# Reshaping a nanobody against a DIP2311-like domain

The surface this nanobody covers takes in the target's N-terminal strand, one face of the following helix, and the C-terminal tail. The target is the C-terminal domain-containing protein of the bacterial DIP2311-like transcriptional regulator family. Every structure and binding effect described here is predicted by computation, not measured.

Target sequence: MAKVQLNERQLKVIKRMLQTDIKGFEGGISAKKYMSITSTSKATATRDLQHMFAIKALKQIGSGRSVRYELNL

Starting nanobody: QVQLQESGGGLVQAGGSLRLSCTYSGQSGEILGMGWFRQAPGKERETVATIRMATGYRQYADAVKGRFTISRDNAKDTVYLEMNSLKPEDTAVYYCASLTLLSNNYLEINWGQGTQVTVSS

Predicted starting complex, target first:
């Protein structure tokens, strides 16, 4: 089984998603929500989310400006 | 490394029920979530149901909502998939999977060997 290392921002978000009541994350997480949680730029948020999607930690929901991410497991 | 052992698969007639079990052991970190996935011949593996270990929150694929239930027995280190009102299109190999957070901020995804579920008409 492959192991994938997360940075501190990504880990904070993953833990938040797993430990928060579902109503707070219904429909997944957007780049805007990621920025709010991590206090980072949109470019960094997008890169971090795309990385987690590429390693299969997240799955993508929607497309274009409506894109969001949800835990793949 | 987390080890997963599935059981409970088999042949069942349409409308019938099965309960799958997945026992986990060998934890090397915090299991964040577990789930059931399935793969029919010629198709991609798809999510069936997941459970978040800290909160108990459950999610289901649209195709199984109202018919399947994921649950956990903490005393037995086991996650279940109770499958009711089975249809031929539920025929697949069912896999248990875990998402574990290791030290040094590594994520580990582990899969069981799979158990065959065959639903005949």
């Amino acid at each position: 089984m492959a192991k994938v290392q997360l940075n501190e921002r990504q880990l904070k978000v993953i833990k938040r998603m797993l430990q928060t009541d579902i109503k707070g994350f219904e429909g997944g997480i957007s780049a805007k929500k990621y920025m709010s949680i991590t206090s980072t730029s949109k470019a960094t948020a997008t890169r971090d989310l795309q990385h987690m999607f590429a390693i299969k930690a997240l799955k993508q929901i929607g497309s274009g400006r409506s894109v969001r991410y949800e835990l793949n497991l | 490394q987390v080890q997963l052992q599935e059981s409970g698969g088999g042949l069942v007639q349409a409308g019938g029920s099965l309960r799958l079990s997945c026992t986990y052991s060998g934890q090397s970190g915090e299991i964040l979530g577990m789930g059931w996935f399935r793969q029919a011949p010629g198709k991609e593996r798809e999510t069936v149901a997941t459970i978040r270990m800290a909160t108990g929150y459950r999610q289901y694929a649209d195709a199984v909502k109202g018919r399947f239930t994921i649950s956990r027995d903490n005393a037995k280190d086991t996650v279940y998939l109770e499958m009711n009102s089975l249809k031929p299109e539920d025929t697949a190999v069912y896999y248990c999977a875990s998402l574990t957070l290791l030290s040094n901020n590594y994520l580990e995804i582990n899969w069981g060997q799979g158990t065959q579920v065959t639903v005949s008409s």

Residues are numbered sequentially along each chain, without an antibody numbering scheme. Each step makes swaps in the parent, the best nanobody so far, and is judged against it.

## Step 1: glycine 35 to alanine, tyrosine 57 to phenylalanine, isoleucine 109 to aspartate

The modelled interaction is about unchanged, and the parent stays. In the parent, Tyr57 of CDR2 rests on target Ile22, while the other two residues only graze the target. The variant's pose is too uncertain to interpret.

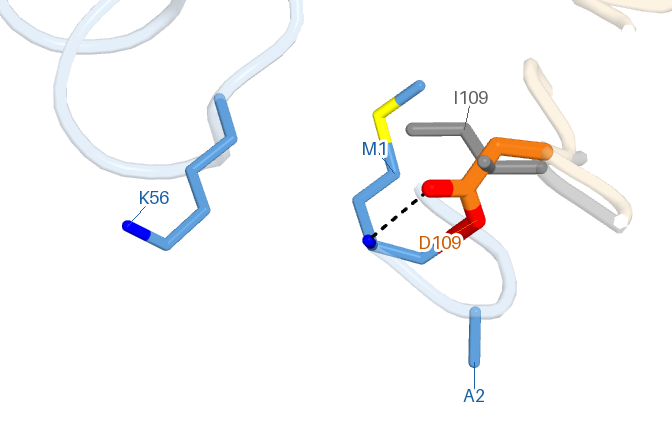
Isoleucine 109 to aspartate near target Met1, Ala2 and Lys56, with the old side chain gray, the new one orange and target residues blue. Each close-up shows one of several predicted models, with close polar atoms joined by dashes; some don't hold up in repeat predictions, and the text doesn't count them.

## Step 2: glycine 33 to alanine, methionine 34 to valine

These swaps leave the modelled interaction much as it was, and neither is kept. Both CDR1 positions brush target Leu73 before and after. Ala33 also just reaches target Leu18, but a methyl group probably buries too little to matter.

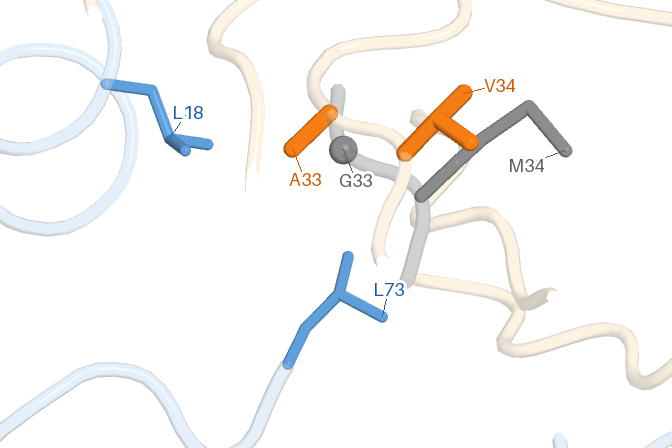
Glycine 33 to alanine and methionine 34 to valine, with target Leu18 and Leu73.

## Step 3: serine 98 to proline, tyrosine 106 to valine, asparagine 110 to arginine

The modelled interaction holds level, so the parent remains. Of these CDR3 residues, only Tyr106 has substantial contacts, lying along target Lys3, Val4 and Gln5. The variant cannot be placed reliably enough to say what valine does there.

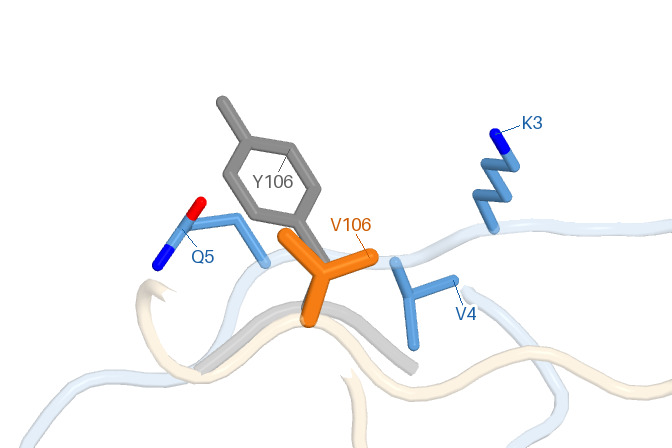
Tyrosine 106 to valine beside target Lys3, Val4 and Gln5.

## Step 4: glutamate 30 to methionine, leucine 32 to lysine

Little changes in the modelled interaction, and the pair is dropped. Lys32 leans on target Leu18 as leucine did, presumably through its aliphatic stem. Position 30 loses its faint contact with target Gln19, and the binder's Thr55 also leaves that residue.

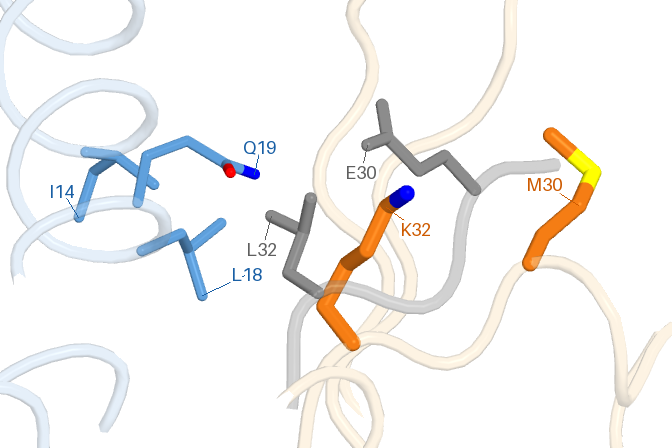
Leucine 32 to lysine and glutamate 30 to methionine, with target Ile14, Leu18 and Gln19.

## Step 5: asparagine 104 to threonine, tyrosine 106 to methionine

The modelled interaction is no stronger or weaker to speak of, and the parent stands. Thr104 keeps the backbone hydrogen bond to target Gln5, and Met106 covers the same strand residues as tyrosine. An aromatic ring seems optional here.

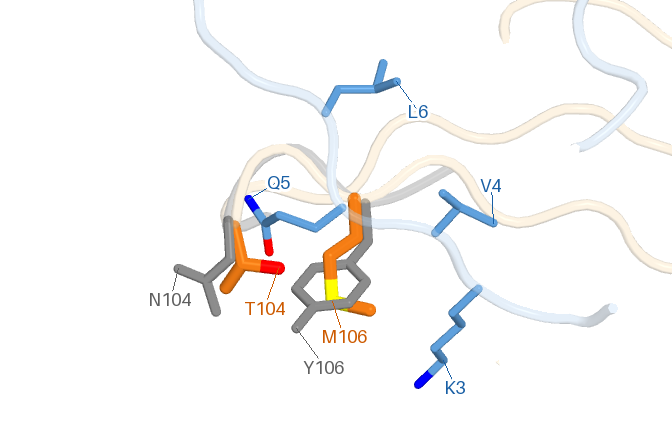
Tyrosine 106 to methionine and asparagine 104 to threonine along target Lys3 to Leu6.

## Step 6: leucine 32 to glycine, isoleucine 109 to glutamate

The modelled interaction gets much stronger, and this becomes the parent. Where isoleucine merely skimmed the target, Glu109 lies against Met1, hydrogen-bonds to its backbone, and pairs main chains with Ala2. That extends CDR3's pairing with the target strand.

Gly32 gives up most contact with target Leu18, while the binder's Arg52 moves from the backbone of target Met17 to Leu71 and Leu73. Losing the leucine may let the nanobody settle differently, but neither swap is tested alone.

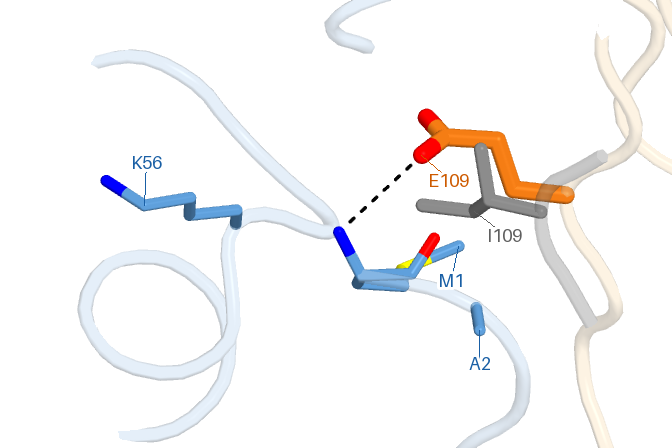
Isoleucine 109 to glutamate beside target Met1, Ala2 and Lys56.

## Step 7: arginine 52 to serine, tyrosine 57 to threonine, leucine 101 to glutamine, asparagine 104 to lysine

This set makes the modelled interaction much weaker and is discarded. No dependable pose emerges. It plausibly removes too much at once: Arg52 spanned target Leu18, Leu71 and Leu73, Tyr57 covered Ile22, and Leu101 covered Leu11 and Lys15.

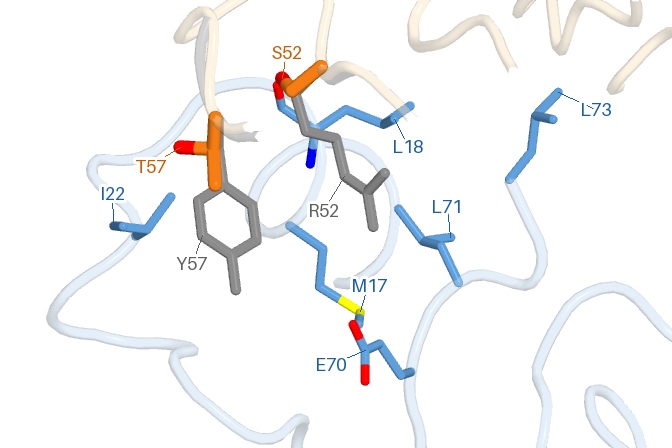
Arginine 52 to serine and tyrosine 57 to threonine, overlaid on the parent's pose near target Leu18, Ile22, Leu71 and Leu73.

## Step 8: glycine 33 to arginine, arginine 52 to lysine, tyrosine 57 to leucine, leucine 99 to phenylalanine

The modelled interaction weakens sharply, so nothing carries forward. The pose is again unreliable. Lysine keeps Arg52's charge but lacks its broad hydrogen-bonding group, and larger residues at 33 and 99 might crowd target Leu73. Both explanations are tentative.

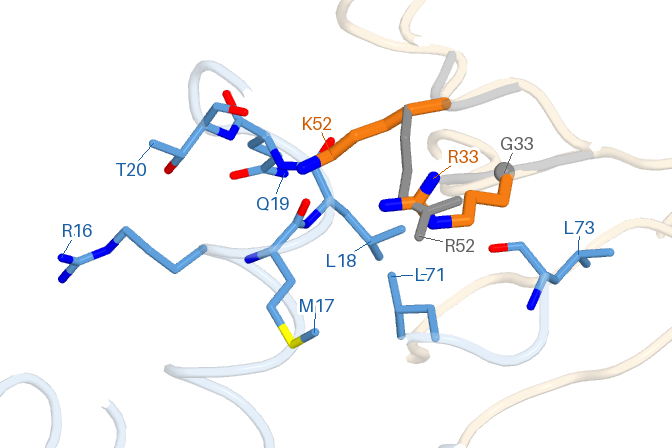
Arginine 52 to lysine and glycine 33 to arginine, overlaid on the parent's pose near target Met17, Leu18, Leu71 and Leu73.

## Step 9: glycine 32 to leucine, asparagine 104 to glycine, glutamate 108 to serine, glutamate 109 to serine

Here the modelled interaction gets weaker, and the parent is retained. Ser109 still pairs with target Ala2 but loses glutamate's hold on Met1. Leu32 returns to target Leu18, and the binder's Arg52 slips back to Met17, undoing much of step 6's rearrangement.

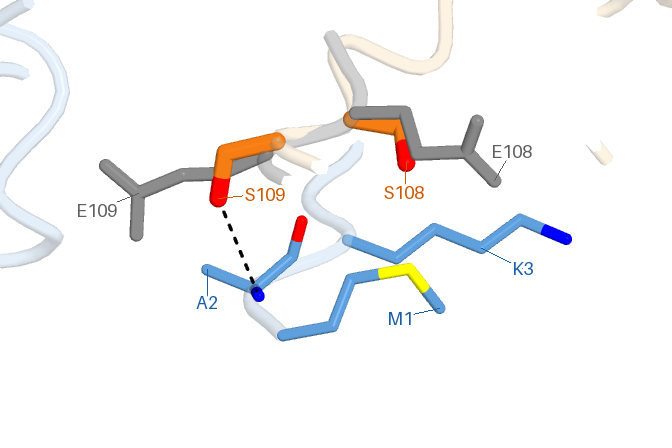
Glutamates 109 and 108 to serine, with target Met1, Ala2 and Lys3.

## Step 10: glycine 33 to isoleucine, tyrosine 57 to tryptophan, glutamate 109 to arginine

A stronger modelled interaction makes this the new parent. Ile33 nestles against target Leu18, Leu71 and Leu73, a hydrophobic cluster glycine hardly reached. Trp57 adds target Asp21 to its Ile22 contact. Arg109 gives up Met1 but keeps the Ala2 pairing, and reaches the target backbone at Lys56 and Asn72, where carbonyls would suit its guanidinium. Together these apparently outweigh contacts lost by the binder's Arg52 and Leu99.

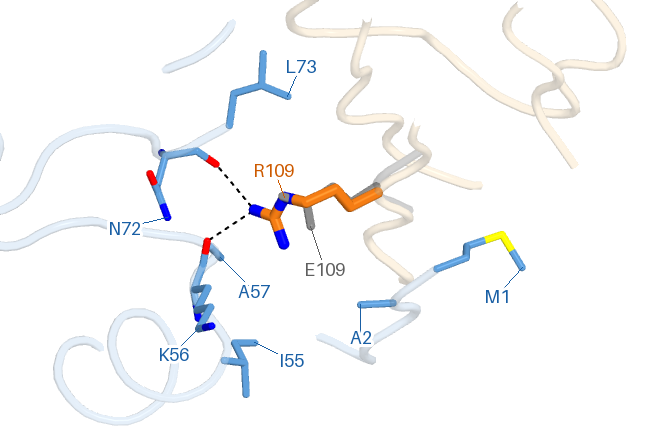
Glutamate 109 to arginine among target Ala2, Lys56, Asn72 and Leu73.

## Step 11: isoleucine 33 to arginine, arginine 109 to phenylalanine

The modelled interaction gets weaker, and both swaps are dropped. Arg33 keeps the leucine contacts and gains a salt bridge to target Glu70, though a charge among leucines may be costly. Phe109 sits against target Ala57 and Leu73 but cannot replace arginine's hydrogen bonds to Lys56 and Asn72.

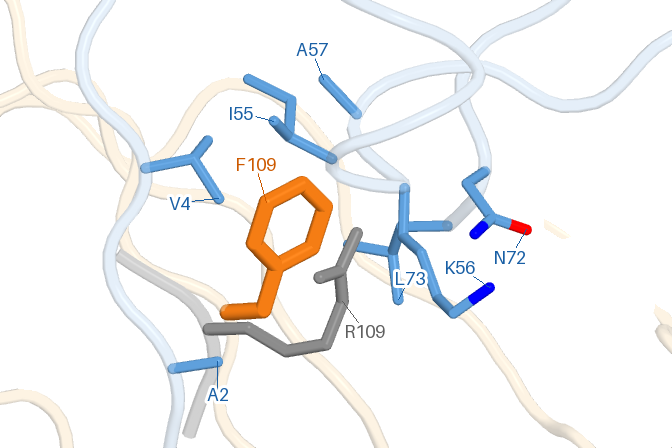
Arginine 109 to phenylalanine near target Lys56, Ala57, Asn72 and Leu73.

## Step 12: isoleucine 33 to leucine, tryptophan 57 to tyrosine, leucine 99 to isoleucine, glutamate 108 to serine

With these swaps the modelled interaction gets stronger, and all four carry forward. Ile99 fits against target Leu71 and Leu73, where leucine had become marginal. Leu33 holds the same pair, leaving target Leu18 to the binder's Arg52 and Leu101. Tyr57 keeps tryptophan's contacts, Ser108 stays peripheral, and framework Thr47 gains a hydrogen bond to target Lys59. A better fit around the leucines is a plausible explanation.

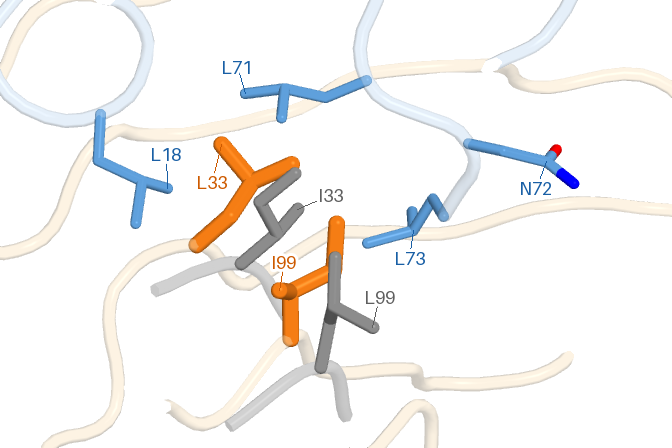
Isoleucine 33 to leucine and leucine 99 to isoleucine, with target Leu18, Leu71, Asn72 and Leu73.

## Step 13: threonine 55 to glutamine, serine 108 to asparagine, asparagine 110 to glycine

The result is a weaker modelled interaction, so the parent stays. Gln55 adds a hydrogen bond to the backbone of target Gln19, the binder's Asn104 loses one to Gln5, and positions 108 and 110 remain peripheral. These contacts do not clearly explain the decline.

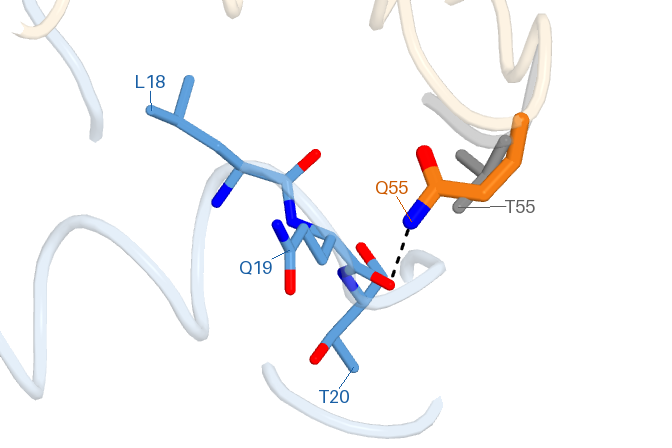
Threonine 55 to glutamine beside target Leu18, Gln19 and Thr20.

## Step 14: glycine 32 to leucine, alanine 97 to phenylalanine

The modelled interaction weakens, and the variant is set aside. Leu32 gains target Leu18 and Gln19, but its neighbour Leu33 comes off target Leu71. Phe97 loses alanine's contact with target Leu73, perhaps because the ring does not fit there.

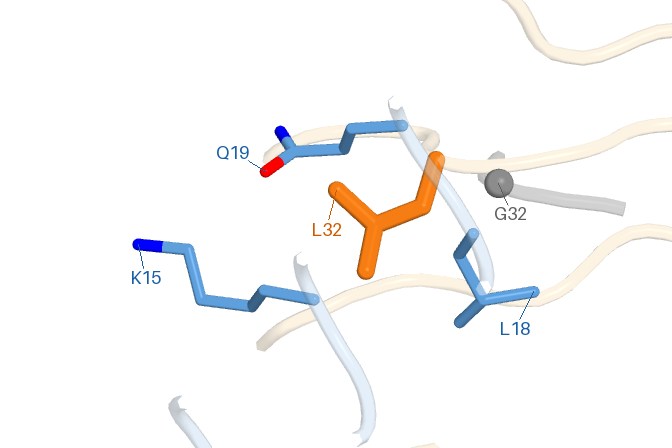
Glycine 32 to leucine near target Lys15, Leu18 and Gln19.

## Step 15: isoleucine 99 to glutamine, leucine 102 to glycine, asparagine 105 to serine

The modelled interaction is far weaker, leaving the parent in place. Polar Gln99 loses isoleucine's close fit to target Leu71 and Leu73, and Gly102 no longer covers target Lys3. Ser105 preserves asparagine's contacts with target Leu6 and Leu11, so the lost hydrophobic side chains are likelier causes.

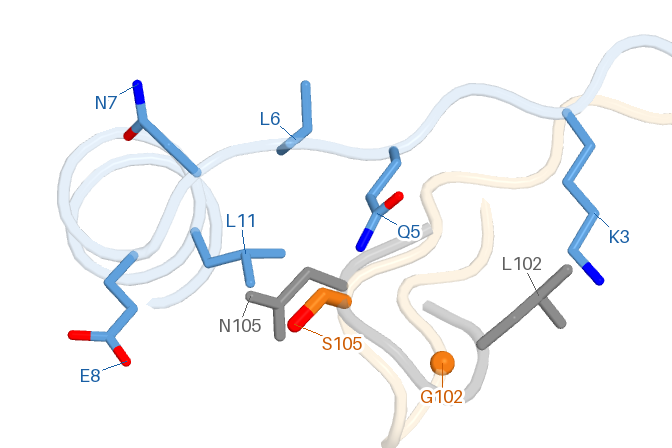
Asparagine 105 to serine and leucine 102 to glycine, with target Lys3, Leu6 and Leu11.

## Step 16: leucine 33 to tyrosine, arginine 109 to lysine, asparagine 110 to lysine

These swaps greatly weaken the modelled interaction and are not kept. Tyr33 touches all three clustered leucines. Lys109 retains hydrogen bonds to target Lys56 and Asn72 but loses the one to Leu73, and Lys110 makes no lasting contact. So many contacts survive that the size of the loss is unexplained.

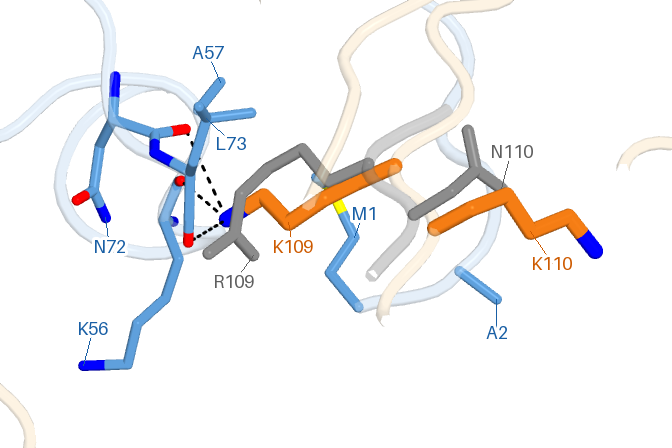
Arginine 109 and asparagine 110 to lysine, with target Met1, Lys56, Asn72 and Leu73.

## Step 17: glycine 32 to leucine, isoleucine 99 to arginine, arginine 109 to proline

A much weaker modelled interaction leaves the parent unchanged. Pro109, lacking a backbone NH, loses the pairing with target Ala2 along with arginine's hydrogen bonds. Arg99 takes over those to target Lys56 and Asn72 but abandons Leu71 and Leu73. Leu32 again meets target Leu18.

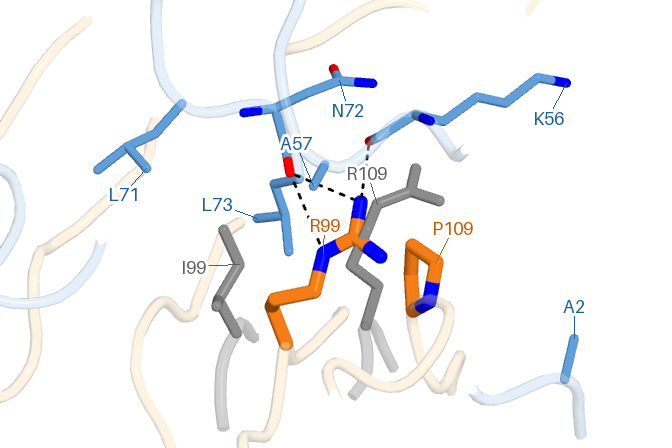
Arginine 109 to proline and isoleucine 99 to arginine, with target Ala2, Lys56, Leu71, Asn72 and Leu73.

## Step 18: leucine 33 to alanine, arginine 109 to proline

The modelled interaction gets far weaker, and the pair is rejected. Pro109 rests on target Met1 and Ala2 without any of arginine's hydrogen bonds. Ala33 reaches only target Leu73, and the binder's Ile99 also comes off Leu71. Both the strand pairing and the hydrophobic contact appear to suffer.

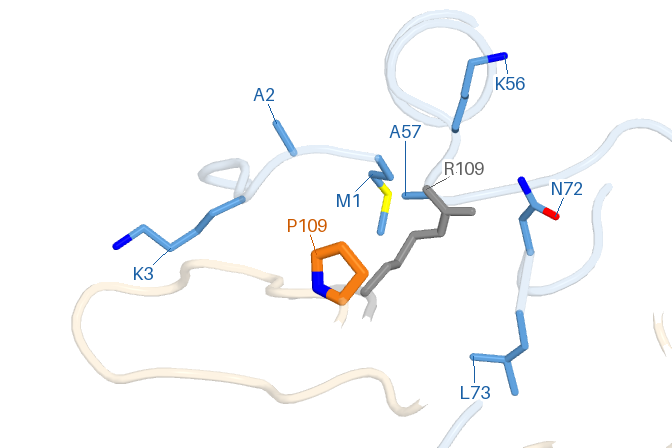
Arginine 109 to proline near target Met1, Ala2, Lys56 and Asn72.

## Step 19: glycine 32 to leucine, asparagine 104 to glycine, tyrosine 106 to tryptophan, serine 108 to glutamate

This combination yields a much weaker modelled interaction, and the parent stays. The three CDR3 positions keep roughly their old contacts with the target strand. Leu32 regains target Leu18, while the binder's Leu33 and Ile99 both lose Leu71. Bulk at 32 may shift the nanobody, though it is never tested alone.

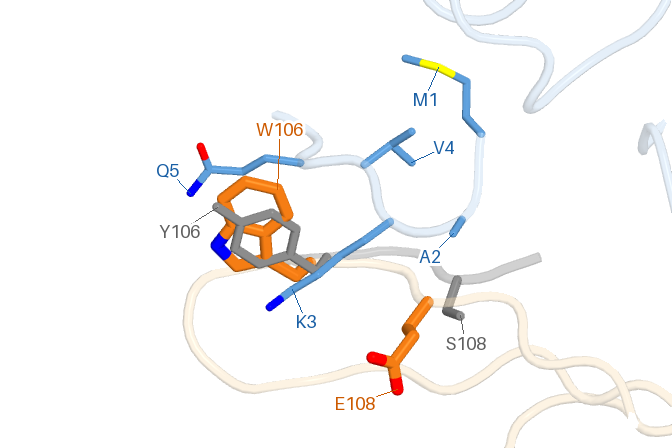
Tyrosine 106 to tryptophan and serine 108 to glutamate along target Met1 to Gln5.

## The resulting nanobody

The best design comes from step 12. It differs from the start by Gly32, Leu33, Ile99, Ser108 and Arg109, with a much stronger modelled interaction and a confidently predicted interface.

Final sequence: QVQLQESGGGLVQAGGSLRLSCTYSGQSGEIGLMGWFRQAPGKERETVATIRMATGYRQYADAVKGRFTISRDNAKDTVYLEMNSLKPEDTAVYYCASITLLSNNYLSRNWGQGTQVTVSS

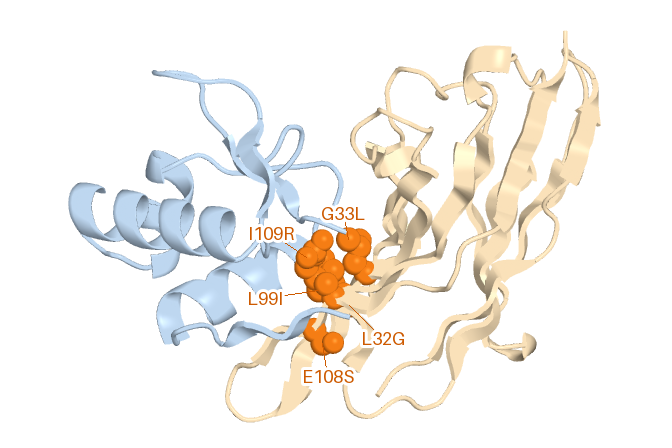
The final complex, with the target pale blue, the binder pale orange and side chains that differ from the start as orange spheres.

## What this target wants

The predictions favor a CDR3 that runs along the target's N-terminal strand, with binder positions 105, 107 and 109 pairing main chains with Leu6, Val4 and Ala2. At 109 they favor arginine, which also reaches the target backbone at Lys56, Asn72 and Leu73.

They also favor medium aliphatic side chains at binder positions 33 and 99, against target Leu71 and Leu73, and a small Ala97 alongside. The binder's Arg52 and Leu101 cover target Leu18, Leu102 covers Lys3, and an aromatic residue at 57 covers Ile22.

Position 32 seems best left as glycine, since every variant restoring leucine is predicted weaker. The other changes to avoid are proline at 109, polar or charged residues at 33 and 99, and replacing Arg52. All were tested alongside other swaps, so these preferences remain inferences.